# Editing a nanobody against the protease Prp

The target was the ribosomal processing cysteine protease Prp from Acidaminococcaceae.

Target sequence: MITIDLYRNHKGEITGFRSQGHAGDAPAGESVICAWVSAATQMALVGLEQQLKYPVDYQVDQDKGVLQVTLQRTPDIKTQTLLGSMETVLYQLAEQCPQDVRIREHGGEMNV

Starting nanobody, numbered sequentially rather than by an antibody scheme: EVQLVESGGGLVQAGGSLRLSCVASGIDANLDKVAWYRQPPGNERDWVATIFGKYINDADSVKGRFTVSRDNAKNTLYLQMNSLEPEDTATYYCWDRGEYIWGQGTLVTVSS

Co-folded model of the target and the binder:
Amino acid sequence: MITIDLYRNHKGEITGFRSQGHAGDAPAGESVICAWVSAATQMALVGLEQQLKYPVDYQVDQDKGVLQVTLQRTPDIKTQTLLGSMETVLYQLAEQCPQDVRIREHGGEMNV
Amino acid sequence: EVQLVESGGGLVQAGGSLRLSCVASGIDANLDKVAWYRQPPGNERDWVATIFGKYINDADSVKGRFTVSRDNAKNTLYLQMNSLEPEDTATYYCWDRGEYIWGQGTLVTVSS
Repeated sequence: MITIDLYRNHKGEITGFRSQGHAGDAPAGESVICAWVSAATQMALVGLEQQLKYPVDYQVDQDKGVLQVTLQRTPDIKTQTLLGSMETVLYQLAEQCPQDVRIREHGGEMNV
Repeated sequence: EVQLVESGGGLVQAGGSLRLSCVASGIDANLDKVAWYRQPPGNERDWVATIFGKYINDADSVKGRFTVSRDNAKNTLYLQMNSLEPEDTATYYCWDRGEYIWGQGTLVTVSS
């Protein structure tokens, strides 16, 4: 089971994400589902860090299949285009393969 | 523009049941990408359940007790809550991920 955690601020904007785990019983790197998750999350990270040069904090643990990314500045339309596209692909994958991919949502304070 | 209105909250004894409703209105209102969140008194907002297309997932804390569903003809999102516990006491919100719009909330109080 791959677990995706999506973190949001009080406006519902994505401020970070964490991907962890492995799909099915296949070893790491041998699952098509793991490859799709990695492509979506890596594309988002590359887009943020290299294309936008947006400040992010990220941590990788290849042995445990963990990638965690956190925005270090207020979200904008560019970051939300990348992260919104990532989450849409991940939700579509979870819809198709609910035994392999699970998505959890985390919110912040309610807006005042 | 889209508006969300929750209803169905109230006071219920532990072990009881409630059904919450969230009606979406406005031009192009739909419930394709929606979620339930809750905010216990004095605590942060917690994710409860998500609908994205055909994908449905819920938090481990409510799994097996809460059921999310929708009626697209009525633009209404439902949350059926069974086997309620005092820890389920919270203000419950529906959220439209596509429009980044929150409802105003409906209070659920579970007494022991």

All structures and outcomes were computed, and none was measured experimentally.

## Mutant 1: G53D+K54E+Y55R

The starting nanobody served as the template, and with G53D+K54E+Y55R in CDR2 it was expected to be a weaker binder. In the template, G53 grazed target E95, while K54 lay against that glutamate and made a backbone hydrogen bond to it. Binder Y55 rested on target Y91 and A94 and hydrogen-bonded to the backbone of target I103.

The mutant could not be placed reliably on the target. Acids near E95 might have been repelled, and losing the tyrosine might have cost packing, but these effects could not be separated.

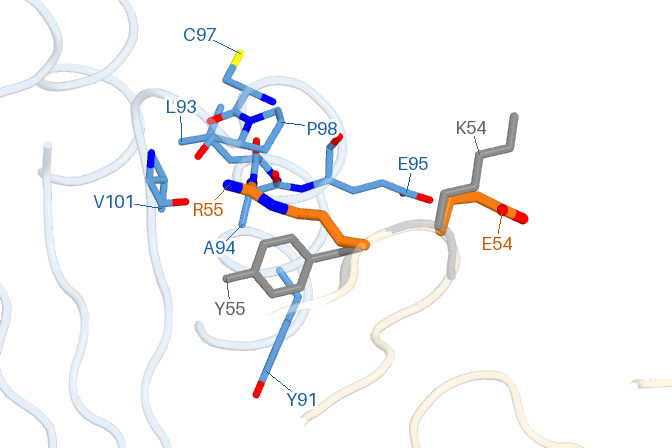
Y55R and K54E laid onto the template's pose near target Y91, A94 and E95, with old side chains in gray, new ones in orange and target residues in blue. Here and below, any dashes link polar atoms that lie close in one sampled model; the text follows the consensus of the predictions, so the two can differ.

## Mutant 2: Y100V

Y100V, in CDR3, was expected to leave binding about the same. The tyrosine had only brushed target G12 and Q80, and the valine made a similarly faint contact with target K11. The ring apparently contributed little in this pose, so little was lost with it. The template kept Y100.

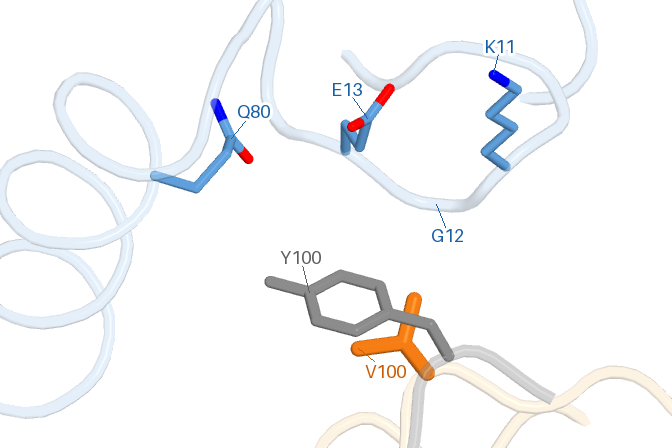
Y100V beside target K11, G12, E13 and Q80.

## Mutant 3: F52T

The CDR2 edit F52T was expected to give a weaker binder. F52 had lain against T88 and Y91 on a target helix, whereas the threonine mutant had no dependable pose. A short, branched side chain probably could not cover the surface that the phenyl ring had reached, and F52 stayed.

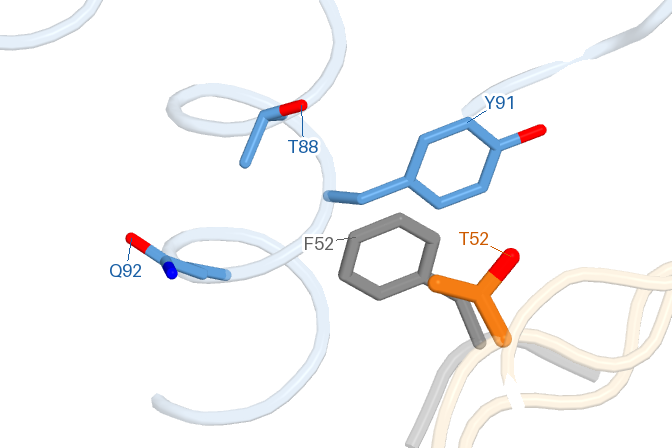
F52T next to target T88, Y91 and Q92.

## Mutant 4: Y55H+R97L+Y100I

A weaker binder than the template was expected from Y55H+R97L+Y100I. Binder R97, in CDR3, had formed a salt bridge with target E87 and leaned on target Y91, although it also sat near the positive charge of target R8. Leucine could not make that bridge, and histidine at binder position 55 lacked the reach of tyrosine.

Without a trustworthy pose, the new contacts were unknown. The earlier tolerance of valine at position 100 suggested that the other two edits mattered more, but none of the three was kept.

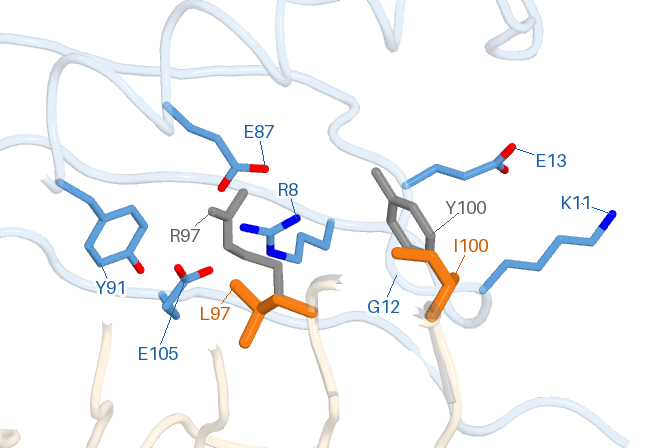
R97L and Y100I laid onto the template's pose, with target R8, G12, E87 and Y91.

## Mutant 5: T50A+Y55V+N57L

The CDR2 mutant T50A+Y55V+N57L was expected to be a weaker binder and was set aside. In the template, T50 touched target Y91, and both Y55 and N57 hydrogen-bonded to the backbone of I103 on a target strand. The mutant's placement was uncertain. None of its new side chains could form hydrogen bonds, so they plausibly suited that stretch of backbone poorly, though reduced packing could also have contributed.

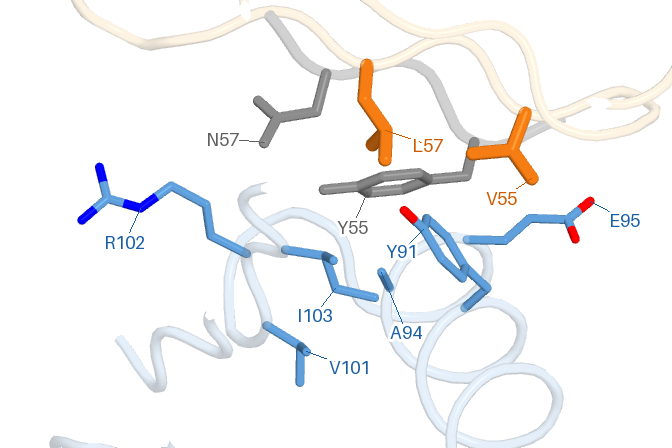
Y55V and N57L near target Y91, A94, R102 and I103.

## Mutant 6: T50L+Y55W+R97W

With T50L+Y55W+R97W, the nanobody was expected to be a weaker binder, and the template stood. All three original residues had contacted target Y91, and each was replaced with something bulkier and more hydrophobic. No reliable pose emerged. Crowding around Y91 was one possible cause, and the loss of the arginine that paired with target E87 was another.

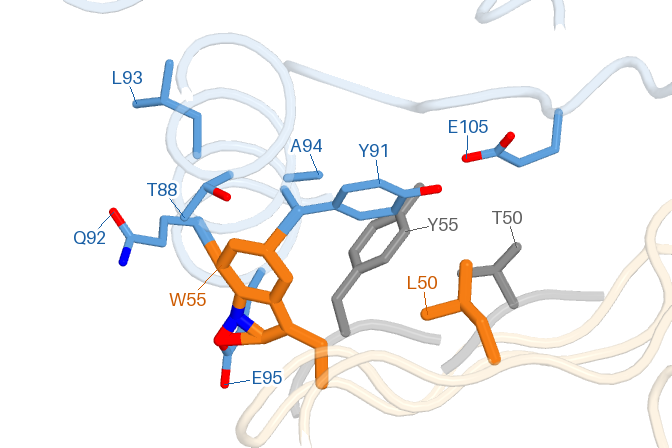
Y55W and T50L around target T88, Y91, A94 and E105.

## Mutant 7: F52R

F52R was expected to make the nanobody a weaker binder. The phenylalanine had covered target T88 and Y91, but the arginine's contacts could not be established. Since both a small polar residue and a long charged one had fared poorly here, the position seemed to prefer an aromatic ring. The template retained F52.

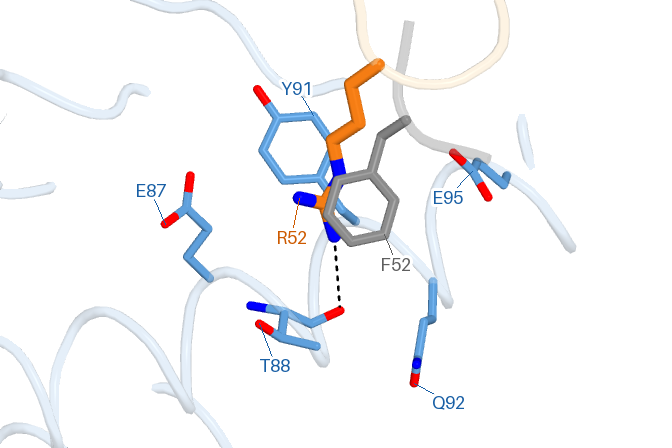
F52R beside target E87, T88, Y91, Q92 and E95.

## Mutant 8: F52D+Y55I+R97E

The combination F52D+Y55I+R97E was expected to yield a weaker binder and was dropped. It removed the binder's aromatic rings from around target Y91 and reversed the charge that had paired with target E87. The mutant had no convincing pose. A glutamate at position 97 might in principle have suited target R8, but any such benefit did not rescue the combination.

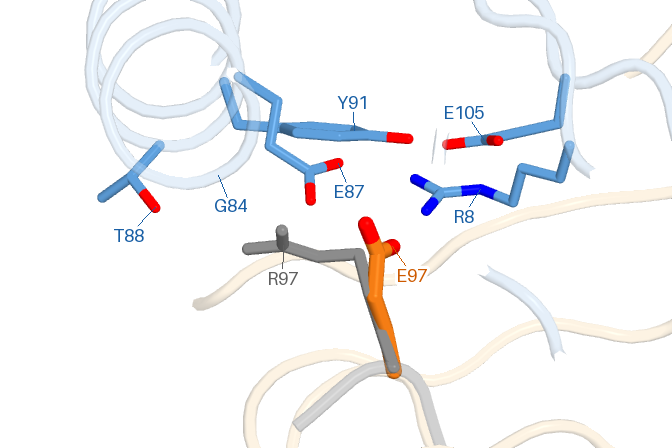
R97E laid onto the template's pose among target R8, E87, Y91 and E105.

## Mutant 9: N57E

The single CDR2 edit N57E was expected to produce a much stronger binder. The asparagine had hydrogen-bonded to the backbone of target I103, whereas the glutamate lay along neighboring target R102 and formed a salt bridge with it. Elsewhere, binder F52 exchanged its contact with target T88 for one with Q92, and binder K63 came near the like charge of R102.

Giving that arginine an acidic partner probably outweighed both the lost hydrogen bond and the nearby lysine. This mutant became the template.

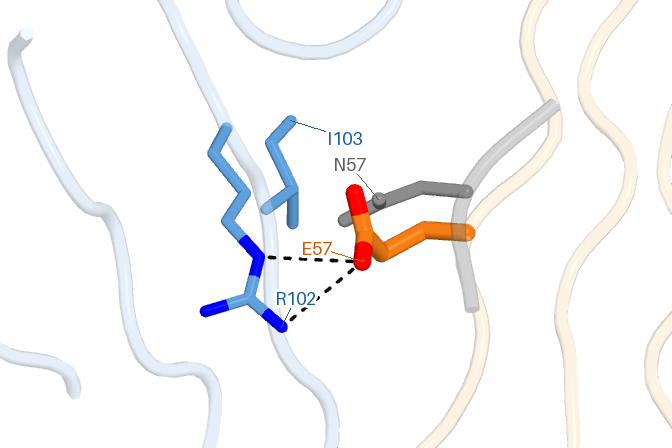
N57E with target R102 and I103.

## Mutant 10: F52Y+K54S+Y100F

Added to the N57E template, F52Y+K54S+Y100F was expected to give a stronger binder. Y52 kept a ring against target Y91, though it lost the contact with Q92. S54 preserved the backbone hydrogen bond to target E95 and added a side-chain one, as a serine hydroxyl readily can.

Binder Y100 had by now settled against target G12 and E13, and F100 extended that contact to K11. Framework residue W102 also gained a hydrogen bond to the backbone of target K11. No edit could be credited alone, and all three passed into the template.

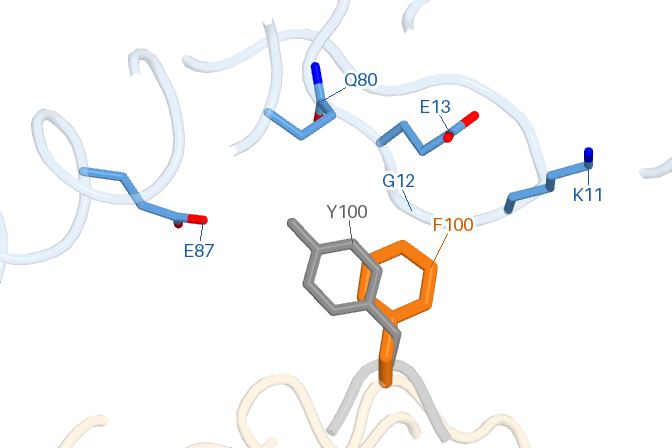
Y100F beside target K11, G12 and E13.

## Mutant 11: E57Y

A much weaker binder was expected from E57Y. The edit removed the glutamate that had paired with target R102, and the mutant could no longer be positioned with confidence. Although an aromatic ring can stack on arginine, glutamate had now outperformed both asparagine and tyrosine, which pointed to negative charge as the useful feature. E57 remained.

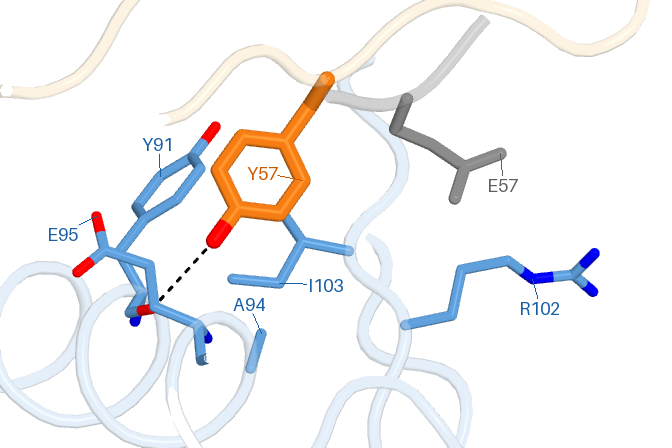
E57Y near target R102 and I103, with Y91, A94 and E95 also drawn.

## Mutant 12: Y55F

The Y55F mutant was expected to be a much weaker binder than the template. Phenylalanine kept the tyrosine's packing against target Y91, A94 and E95 and also touched I103, but the hydrogen bond to the I103 backbone disappeared.

This was an unusually clean comparison, because only a hydroxyl group was removed. It suggested that the bond anchored CDR2 to the target strand in a way that packing could not replace. The template kept Y55.

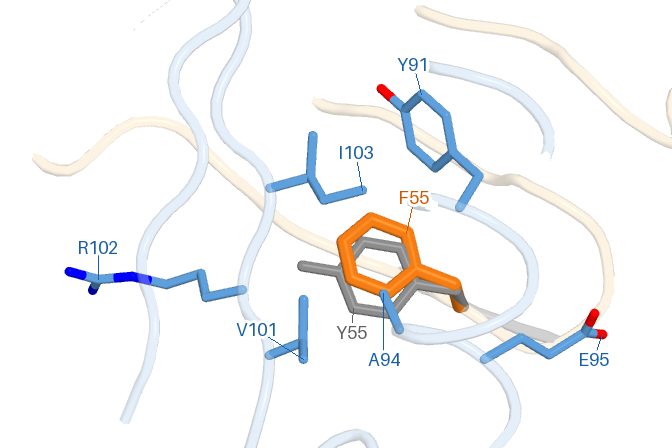
Y55F among target Y91, A94, E95 and I103.

## Mutant 13: T50L+Y52W+W95E

Together, T50L+Y52W+W95E were expected to make a much weaker binder. L50 and W52 still met target Y91, but the new glutamate at binder position 95 found no lasting partner, whereas W95 had rested on target R8 and G12. The pose shifted, binder F100 lost target K11 and E13, and binder W102 lost its hydrogen bond to K11.

The losses clustered around the target's K11 to E13 loop, which made W95E a reasonable suspect, although the larger CDR2 residues could also have displaced the nanobody. The edits were discarded.

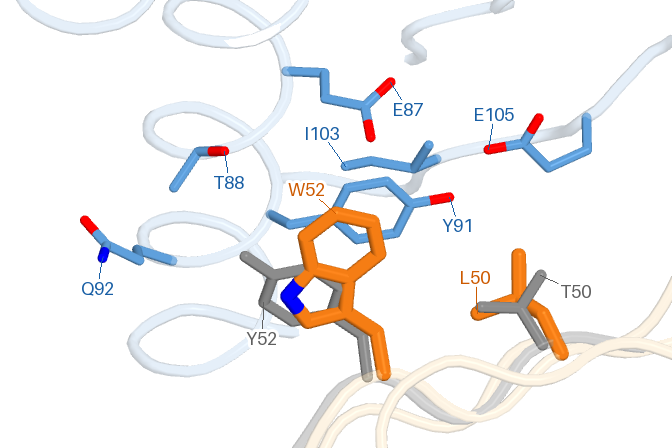
Y52W and T50L near target T88, Y91 and Q92.

## Mutant 14: Y55E+R97Y+F100Q

For Y55E+R97Y+F100Q, the expectation was a much weaker binder, so the template was unchanged. In that template, R97 formed salt bridges with target E87 and E105 and both touched and hydrogen-bonded to Y91. The edits removed its charge, the Y55 ring and hydroxyl, and the F100 ring that lay along the target loop. No credible pose remained. Given the result for Y55F, losing that tyrosine might have been enough, so little could be learned about the other two edits.

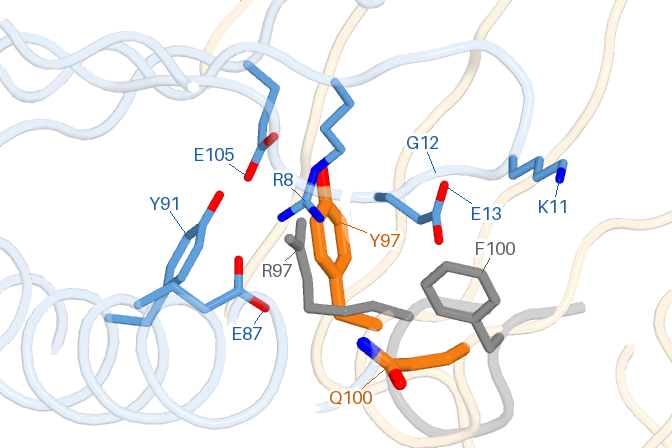
R97Y and F100Q with target K11, G12, E13, E87, Y91 and E105.

## Mutant 15: K33W

K33W, in CDR1, was expected to make a stronger binder. The lysine had made no persistent contact, while the tryptophan spread across target E87, T88 and Y91. Binder Y52 also gained contacts with target Q92 and E95, and S54 lost its packing against E95 while keeping its hydrogen bonds. The broad indole ring probably helped by covering more of the helix from a previously idle position. W33 joined the template.

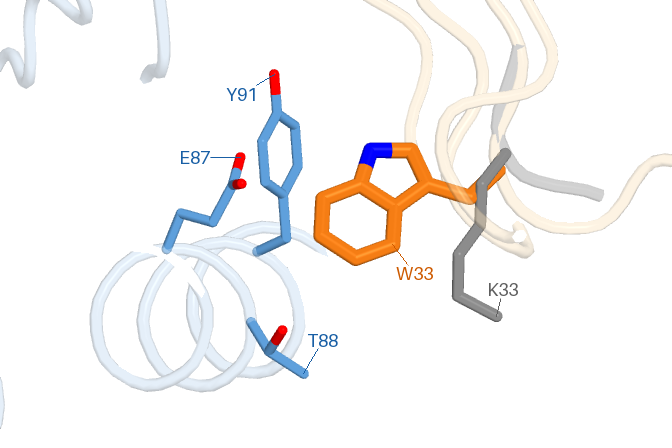
K33W beside target E87, T88 and Y91.

## Mutant 16: W33N

With W33N, a weaker binder was expected. Asparagine held none of the tryptophan's contacts with target E87, T88 and Y91. Binder R97 gained packing against Y91, but framework E44 lost its contact with target E109, and framework R45 lost a backbone hydrogen bond to target G108. Neither lysine nor asparagine had engaged the helix, supporting the inference that a large ring was useful here. W33 was retained.

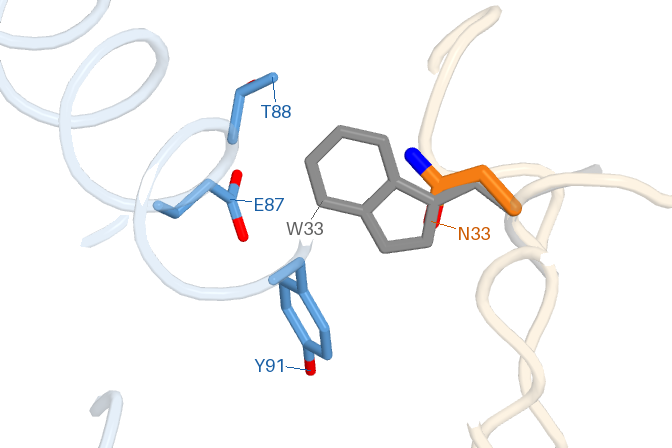
W33N beside target E87, T88 and Y91.

## The final design

The best design was mutant 15, which carried K33W+F52Y+K54S+N57E+Y100F. It was expected to be a much stronger binder than the starting nanobody, and its interface was predicted with confidence.

Final sequence: EVQLVESGGGLVQAGGSLRLSCVASGIDANLDWVAWYRQPPGNERDWVATIYGSYIEDADSVKGRFTVSRDNAKNTLYLQMNSLEPEDTATYYCWDRGEFIWGQGTLVTVSS

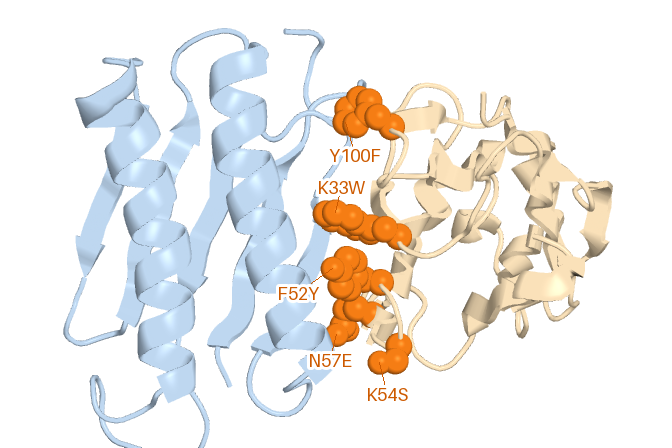
The whole final complex, with the target in pale blue, the binder in pale orange and the side chains that differ from the start as orange spheres.

## What this target wanted from a binder

The predictions favored aromatic cover for the target helix around Y91, supplied by binder W33, Y52 and Y55, with the small T50 alongside. On the target strand they favored specific polar partners: tyrosine at binder position 55 to bond with the I103 backbone, and glutamate at position 57 to pair with R102, which framework D60 also bridged. Single edits at 55 and 57 had large predicted effects.

The favored design also placed binder S54 at target E95, R97 at target E87, W95 at target R8 and G12, and F100 and W102 by the target's K11 to E13 loop. These preferences were less certain, resting on modelled contacts and combined edits, and position 100 had tolerated valine early on.

The predictions disfavored removing the hydroxyl at binder position 55, the negative charge at 57, or the rings at 33 and 52. Combinations that put acids at 53 and 54, enlarged T50, or replaced W95 or R97 were also expected to bind more weakly.